# Substitutions at the interface between a nanobody and an Imm27 family immunity protein

The target was an Imm27 family immunity protein from Sphingobacteriaceae, possibly a single domain of it, and the binder was a 112-residue nanobody. Structures and outcomes were all computed, and nothing was measured in a laboratory.

Target sequence: MNFSKNEKELIGHWEFRDGKMNDDENAKRVEWLIKNHLKKVGSDESGWDILYIDPEDNRLWELIYFHGEMHGGGPPSLVNISEEEADKKYPNHLPY

Starting nanobody: EVQLVESGGGLVQAGGSLRLSCVASGIIVGRHVIAWYRQPPGNERDWVATIVKSFIVYADSVKGRFTVSRDNAKNTLYLQMNSLEPEDTATYYCWDKQSSIWGQGTLVTVSS

Predicted starting complex, target first:
Amino acid sequence: MNFSKNEKELIGHWEFRDGKMNDDENAKRVEWLIKNHLKKVGSDESGWDILYIDPEDNRLWELIYFHGEMHGGGPPSLVNISEEEADKKYPNHLPY
Amino acid sequence: EVQLVESGGGLVQAGGSLRLSCVASGIIVGRHVIAWYRQPPGNERDWVATIVKSFIVYADSVKGRFTVSRDNAKNTLYLQMNSLEPEDTATYYCWDKQSSIWGQGTLVTVSS
Repeated sequence: MNFSKNEKELIGHWEFRDGKMNDDENAKRVEWLIKNHLKKVGSDESGWDILYIDPEDNRLWELIYFHGEMHGGGPPSLVNISEEEADKKYPNHLPY
Repeated sequence: EVQLVESGGGLVQAGGSLRLSCVASGIIVGRHVIAWYRQPPGNERDWVATIVKSFIVYADSVKGRFTVSRDNAKNTLYLQMNSLEPEDTATYYCWDKQSSIWGQGTLVTVSS
């Protein structure tokens, strides 16, 4: 399901179900969006955060693992970022 | 006040190349998020590429064949299209995110 215009974040969590840890609905939606809708732009200097663009409205989103210390990096989240902040945080590669 | 004018479309054989231009007025292209879209005959509009200040993102279907560039002195965005295929036949539009203004479009026809 694509983002609505008013969404600014989608915070994923893990939930315990059927004797094991599972992605919650938000984490599943994050995974769907990065596979099926959002387009990858690049990683930050650390290589942990990944910038995506929504081709429908050209809003920018960061894939972030807020609990990166957890096994497997924890659940994924998407957070909207301004063009100005994205330009500072992610490496610039402009063809001529 | 904002105006985008595409040009450079035409008829080309498969495997050929074309360069499209998007000339802007009322905005400064280097300060705006600008995208290329295309609408194949009888189909919905498809995203092609977006330039965001200093980086560019391409649709998978055109990656490696199409290149966006910008000439700030001419306030113009270019779309270099190489290795054209009949599936690339469409009207190509540029679009400015901030103003939500579309250009009038330029038709590209790729014959087999």

Residues are numbered sequentially along each chain, not by an antibody scheme. In the starting model, the nanobody's CDR2 spanned two surfaces: F55 and V57 lay on a hydrophobic patch formed by target strand residues V41, L51, I53 and L60, while V52, K53 and S54 met the acidic helix bearing E83 and D87. Binder Y37, T50 and K97 hydrogen-bonded to target N58, and K97 also formed a salt bridge with E83. Framework residue W47 rested on target K39 and P55.

All substitutions were in the nanobody. Each variant was built from, and compared with, the best design so far, termed the reference.

## CDR2 and the hydrophobic patch

The first variant was S54→R/F55→D. S54 had hydrogen-bonded to target D87, and F55 had packed against target V41, L51 and L60. Predicted binding was much weaker, and no reliable pose emerged. Placing a carboxylate on a hydrophobic patch was probably costly, although the two substitutions were not separated.

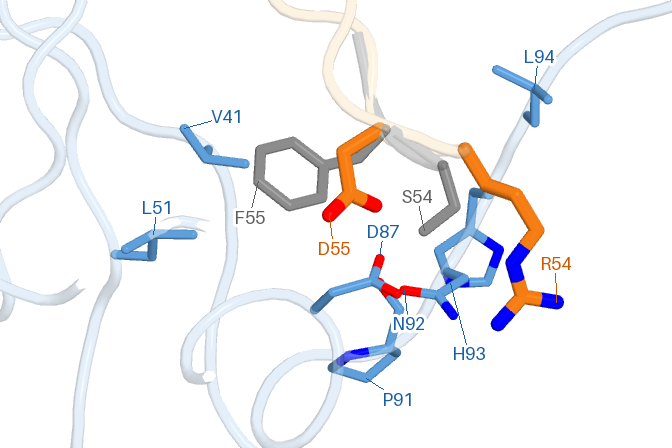
S54→R/F55→D superposed on the reference pose near target V41, L51 and D87, with old side chains in gray, new ones in orange and target residues in blue. Only one of the repeated predictions is pictured each time, with dashes for its possible hydrogen bonds; the discussion ignores those that don't recur across predictions.

V52→T/V57→P replaced valines that had touched target E83 and target V41 and I53, respectively. The modelled interface deteriorated sharply, leaving the nanobody's placement uncertain. Proline may have distorted the CDR2 backbone, but a contribution from the more polar threonine could not be excluded.

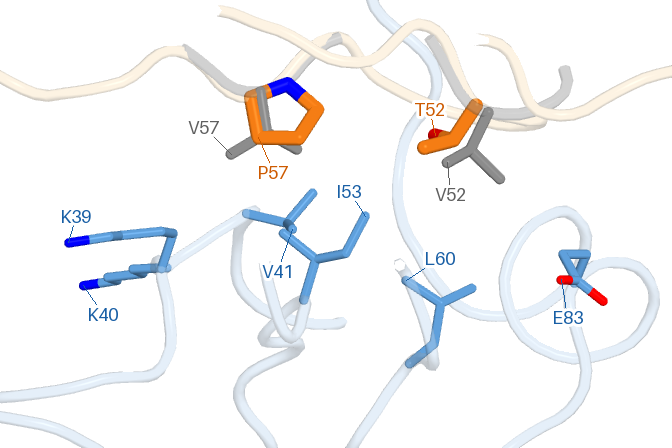
V52→T/V57→P superposed on the reference pose, with target V41, I53 and E83.

F55→W enlarged the aromatic ring that sat on target V41, L51 and L60. This was predicted to be very harmful, and the model found no convincing arrangement. The larger indole may have fitted poorly in the loop as it then stood.

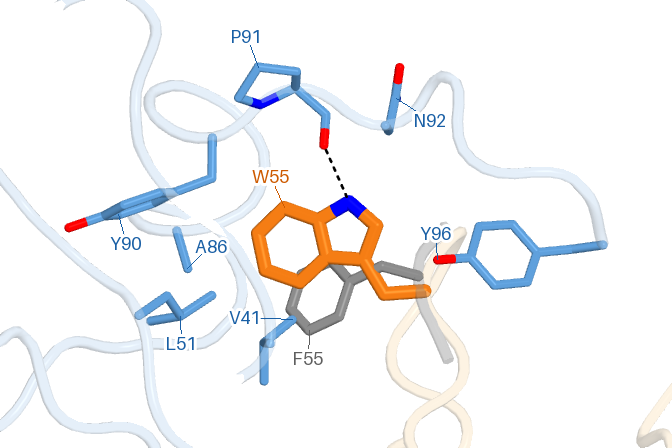
F55→W beside target V41, L51, A86 and Y90.

K53→R/F55→H altered the lysine lying against target D87 together with the same phenylalanine. The modelled interaction became far weaker, with no dependable pose. Arginine preserved the charge, so the smaller, more polar histidine was a plausible cause, though it was not tested alone.

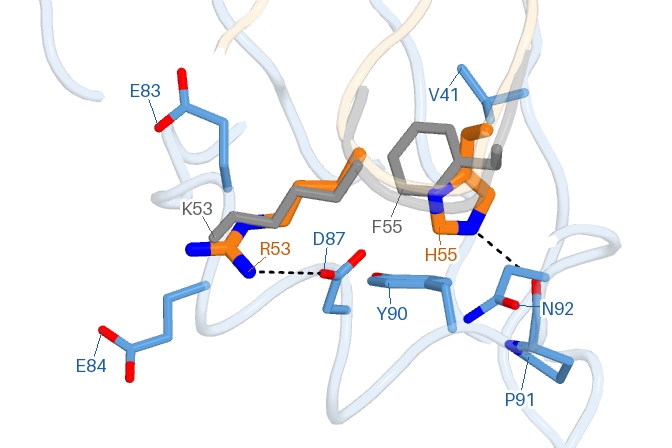
K53→R/F55→H with target V41, E83, E84 and D87.

In I51→W/F55→W, the first position had made no persistent target contact, and the second had covered target V41, L51 and L60. The modelled interface improved, and this variant became the reference. W55 kept target V41 and L51, exchanged L60 for A86, D87, Y90 and N92, and hydrogen-bonded to the backbone of P91. W51 still had no lasting contact with the target. Because F55→W alone had been harmful, W51 presumably acted indirectly, perhaps by reshaping CDR2 so that the indole could bridge strand and helix. I51→W was not examined by itself.

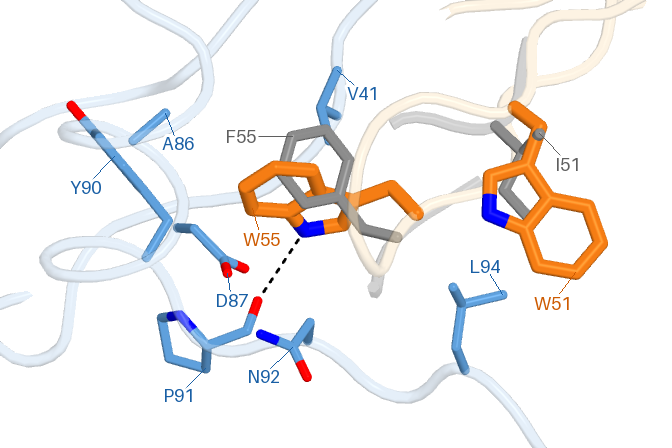
I51→W/F55→W with target V41, A86, D87, Y90 and P91.

## Beside target N58 and I53

A35→K lengthened a CDR1 residue that had only grazed target N58. Predicted binding was far weaker, and the pose could not be assigned with confidence. A long, charged side chain may have crowded the hydrogen bonds around N58.

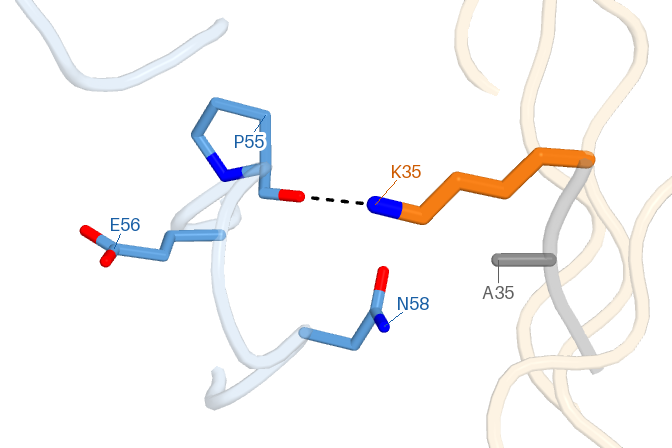
A35→K near target P55, E56 and N58.

V57→R was made where valine had packed against target V41 and I53. The modelled interface deteriorated severely and no longer had a well-defined geometry. Like the earlier proline-containing variant, this was consistent with a preference for a compact hydrophobic residue on a normal backbone. Nearby target K39 and K40 may also have disfavored a positive charge.

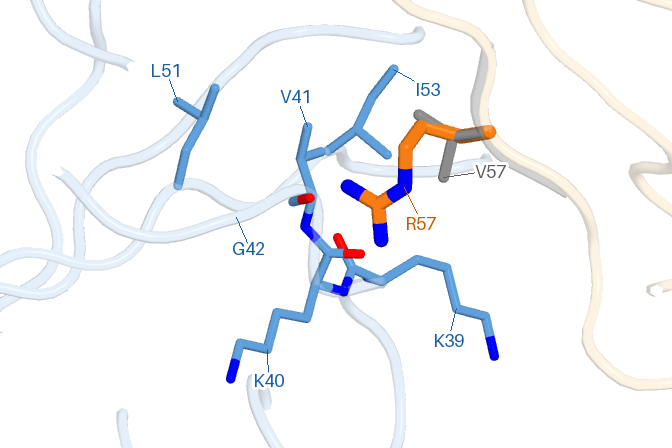
V57→R superposed on the reference pose, with target K39, K40, V41 and I53.

## The acidic helix and the following loop

S54→K replaced a serine that, in the current reference, hydrogen-bonded to target D87 and touched N92. Predicted binding was stronger, and the substitution was carried forward alongside W51 and W55. K54 formed a salt bridge with target D87, hydrogen-bonded to the backbones of D87 and Y90, and packed against P91 and N92, although binder I56 lost contact with target L94. The lysine's amino group appeared well suited to the helix end, where an acidic side chain and backbone carbonyls lay together.

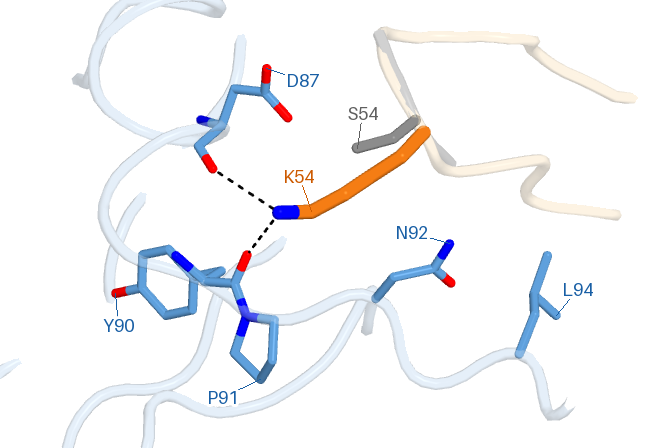
S54→K with target D87, Y90, P91 and N92.

K54→R/K97→R changed that lysine and the one in CDR3, which had engaged target N58, R59 and E83. The modelled interaction became weaker. Both salt bridges survived, but R54 lost the hydrogen bond to target Y90 and shifted from N92 toward H93 and L94, while R97 touched D57 instead of R59. Elsewhere, binder K53 lost a salt bridge with target E84, and V52 gained contact with target L60. Charge alone thus seemed insufficient, though neither arginine could be singled out.

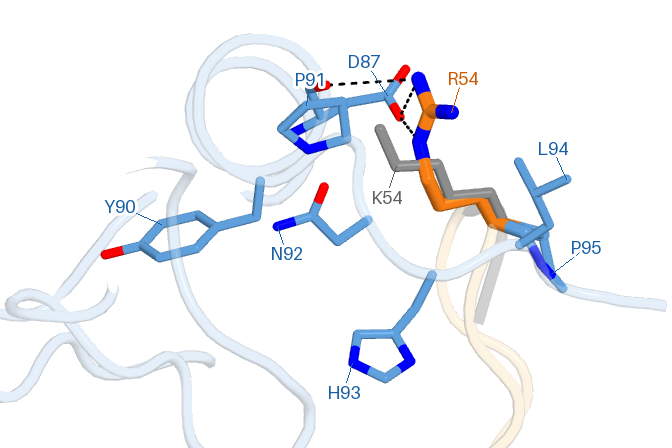
K54→R beside target D87, Y90, P91, H93 and L94.

V33→K/K53→H involved two residues facing the helix: V33 had rested on target E83, and K53 had lain along E83, E84 and D87, pairing with E84. The combination was predicted to be highly harmful and gave no trustworthy pose. Mostly neutral histidine would be expected to forfeit the salt bridge, and lysine may have been too long for position 33.

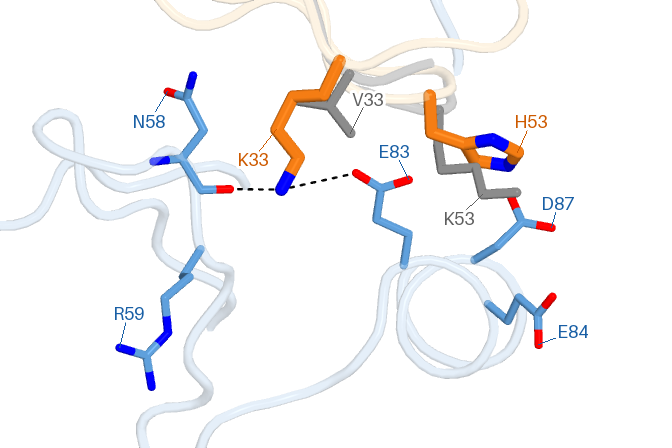
V33→K/K53→H with target N58, E83, E84 and D87.

## Between the strands and the helix

A35→Y/W55→F changed the alanine at the edge of target N58 and the tryptophan that contacted target V41, L51, A86, D87, Y90 and the P91 backbone. The modelled interface deteriorated greatly, with no settled binding mode. Phenylalanine lacked the indole's hydrogen-bond donor, but it had been accommodated in the starting design, so crowding by tyrosine at position 35 was also plausible.

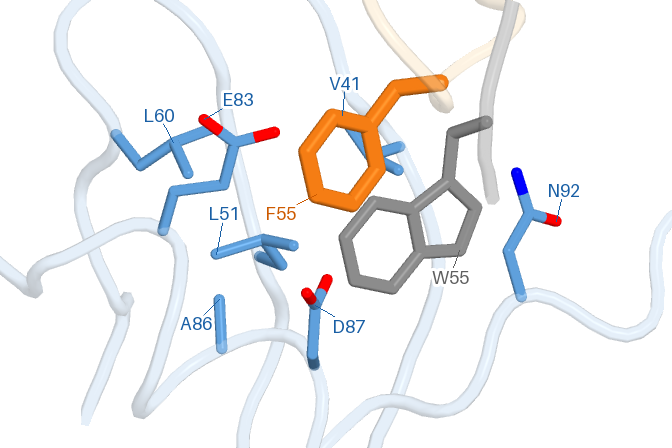
W55→F among target V41, L51, L60, A86 and D87.

T50→Y/W55→Y again replaced this tryptophan, together with a threonine that had touched target I53 and hydrogen-bonded to N58. Predicted binding was much weaker, and the complex was not confidently modelled. A bulky ring at position 50 could have disrupted the N58 contacts, and tyrosine at 55 may not have reproduced the indole's fit.

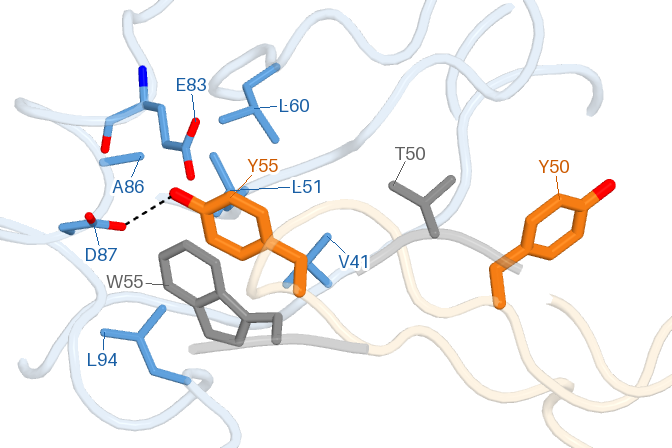
T50→Y/W55→Y with target V41, L51, L60, A86 and D87.

K54→T shortened the residue that had bonded to target D87 and Y90 and touched P91 and N92. The modelled interaction became far weaker, and its geometry was unresolved. Threonine could not supply the salt bridge, but neither had the tolerated serine. Its branched side chain may additionally have strained the loop.

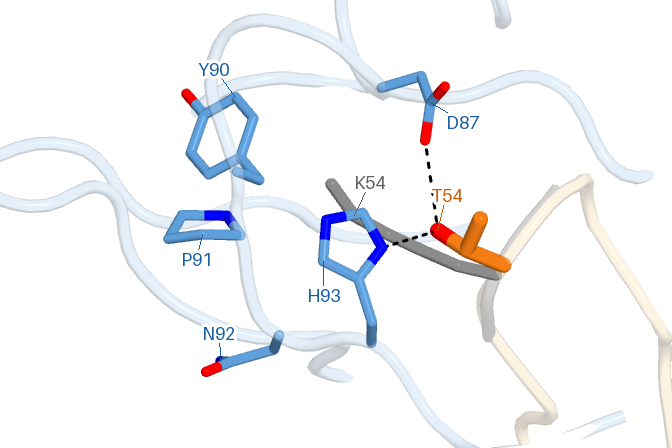
K54→T with target D87, Y90, P91 and N92.

V33→P/W55→L replaced the valine on target E83 and the tryptophan spanning the strands and helix. The pair was predicted to be very harmful, and no credible pose remained. Leucine offered less surface and no side-chain hydrogen bond, while proline may have disturbed CDR1; their effects could not be distinguished.

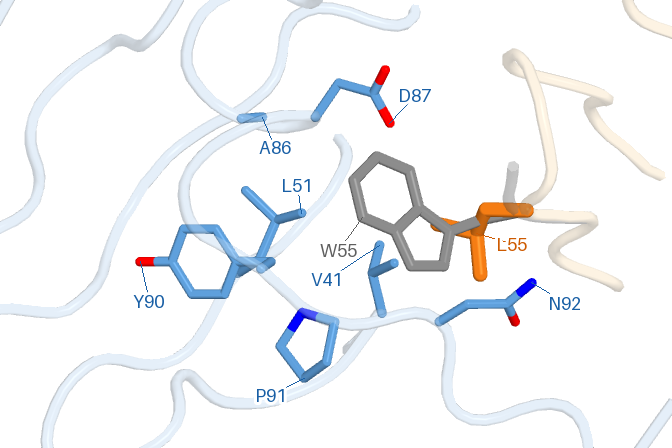
W55→L superposed on the reference pose, with target V41, L51, A86, Y90 and P91.

## Between target N58 and E83

K97→D reversed the charge of a residue that had paired with target E83, hydrogen-bonded to the N58 backbone and touched R59. Predicted binding was much weaker. D97 still hydrogen-bonded to target N58 but brought a negative charge close to E83. Binder W95 lost its packing on target D57 and N58, while V33 and V52 gained contacts with target N58 and L60, respectively. Replacing attraction with repulsion was the likely cause.

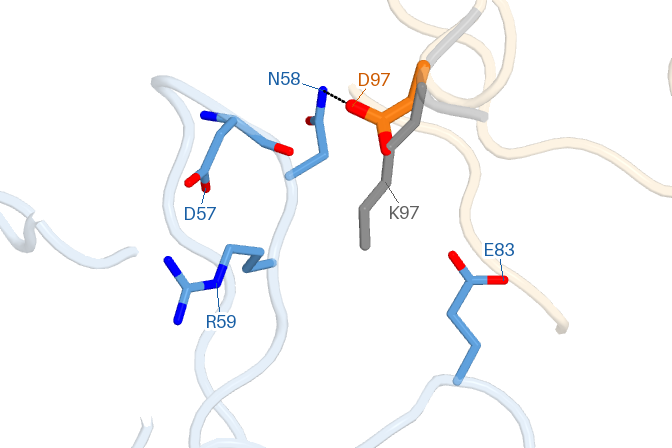
K97→D with target D57, N58, R59 and E83.

V33→N introduced an amide where valine had packed against target E83. The modelled interface deteriorated markedly. N33 hydrogen-bonded to both target N58 and E83, but binder Y37 lost its bond to N58, and K97 lost both its N58 backbone bond and its E83 salt bridge. The asparagine appeared to compete for partners that were already well satisfied.

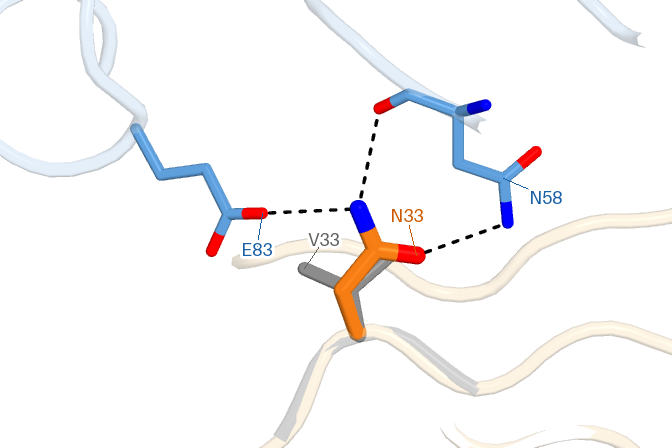
V33→N with target N58 and E83.

## What the target favors

The best design overall carried I51→W/S54→K/F55→W. Its predicted binding was much stronger than that of the starting nanobody, although the interface was modelled with only moderate confidence.

Final nanobody: EVQLVESGGGLVQAGGSLRLSCVASGIIVGRHVIAWYRQPPGNERDWVATWVKKWIVYADSVKGRFTVSRDNAKNTLYLQMNSLEPEDTATYYCWDKQSSIWGQGTLVTVSS

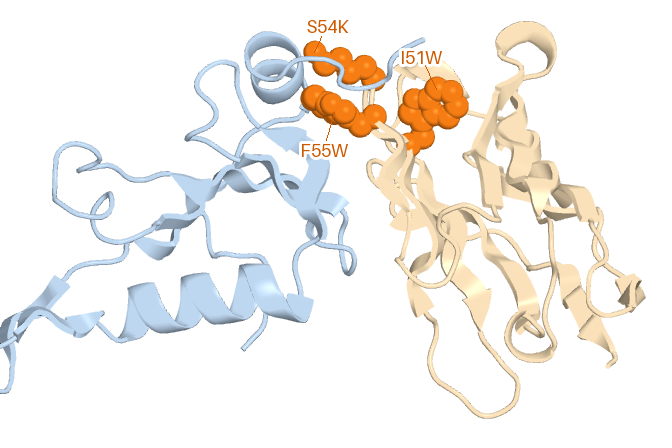
The final complex, with the target in pale blue, the nanobody in pale orange and side chains that differ from the start as orange spheres.

The predictions favored tryptophan at binder position 55, bridging target V41 and L51 to the helix end, but only when accompanied by W51. They also favored lysines facing the acidic helix, with binder K54 on target D87, K97 on E83 and, less directly tested, K53 on E84. Compact hydrophobic residues suited binder positions 33 and 57, and a small residue at 35 appeared to leave room for Y37, T50 and K97 to bond with target N58.

The models argued against charge on the hydrophobic patch, an acidic residue beside target E83, added bulk around target N58, and new polar groups that displace existing bonds. Even exchanging binder K54 and K97 together for arginine was predicted to weaken binding, suggesting that side-chain shape mattered as well as charge.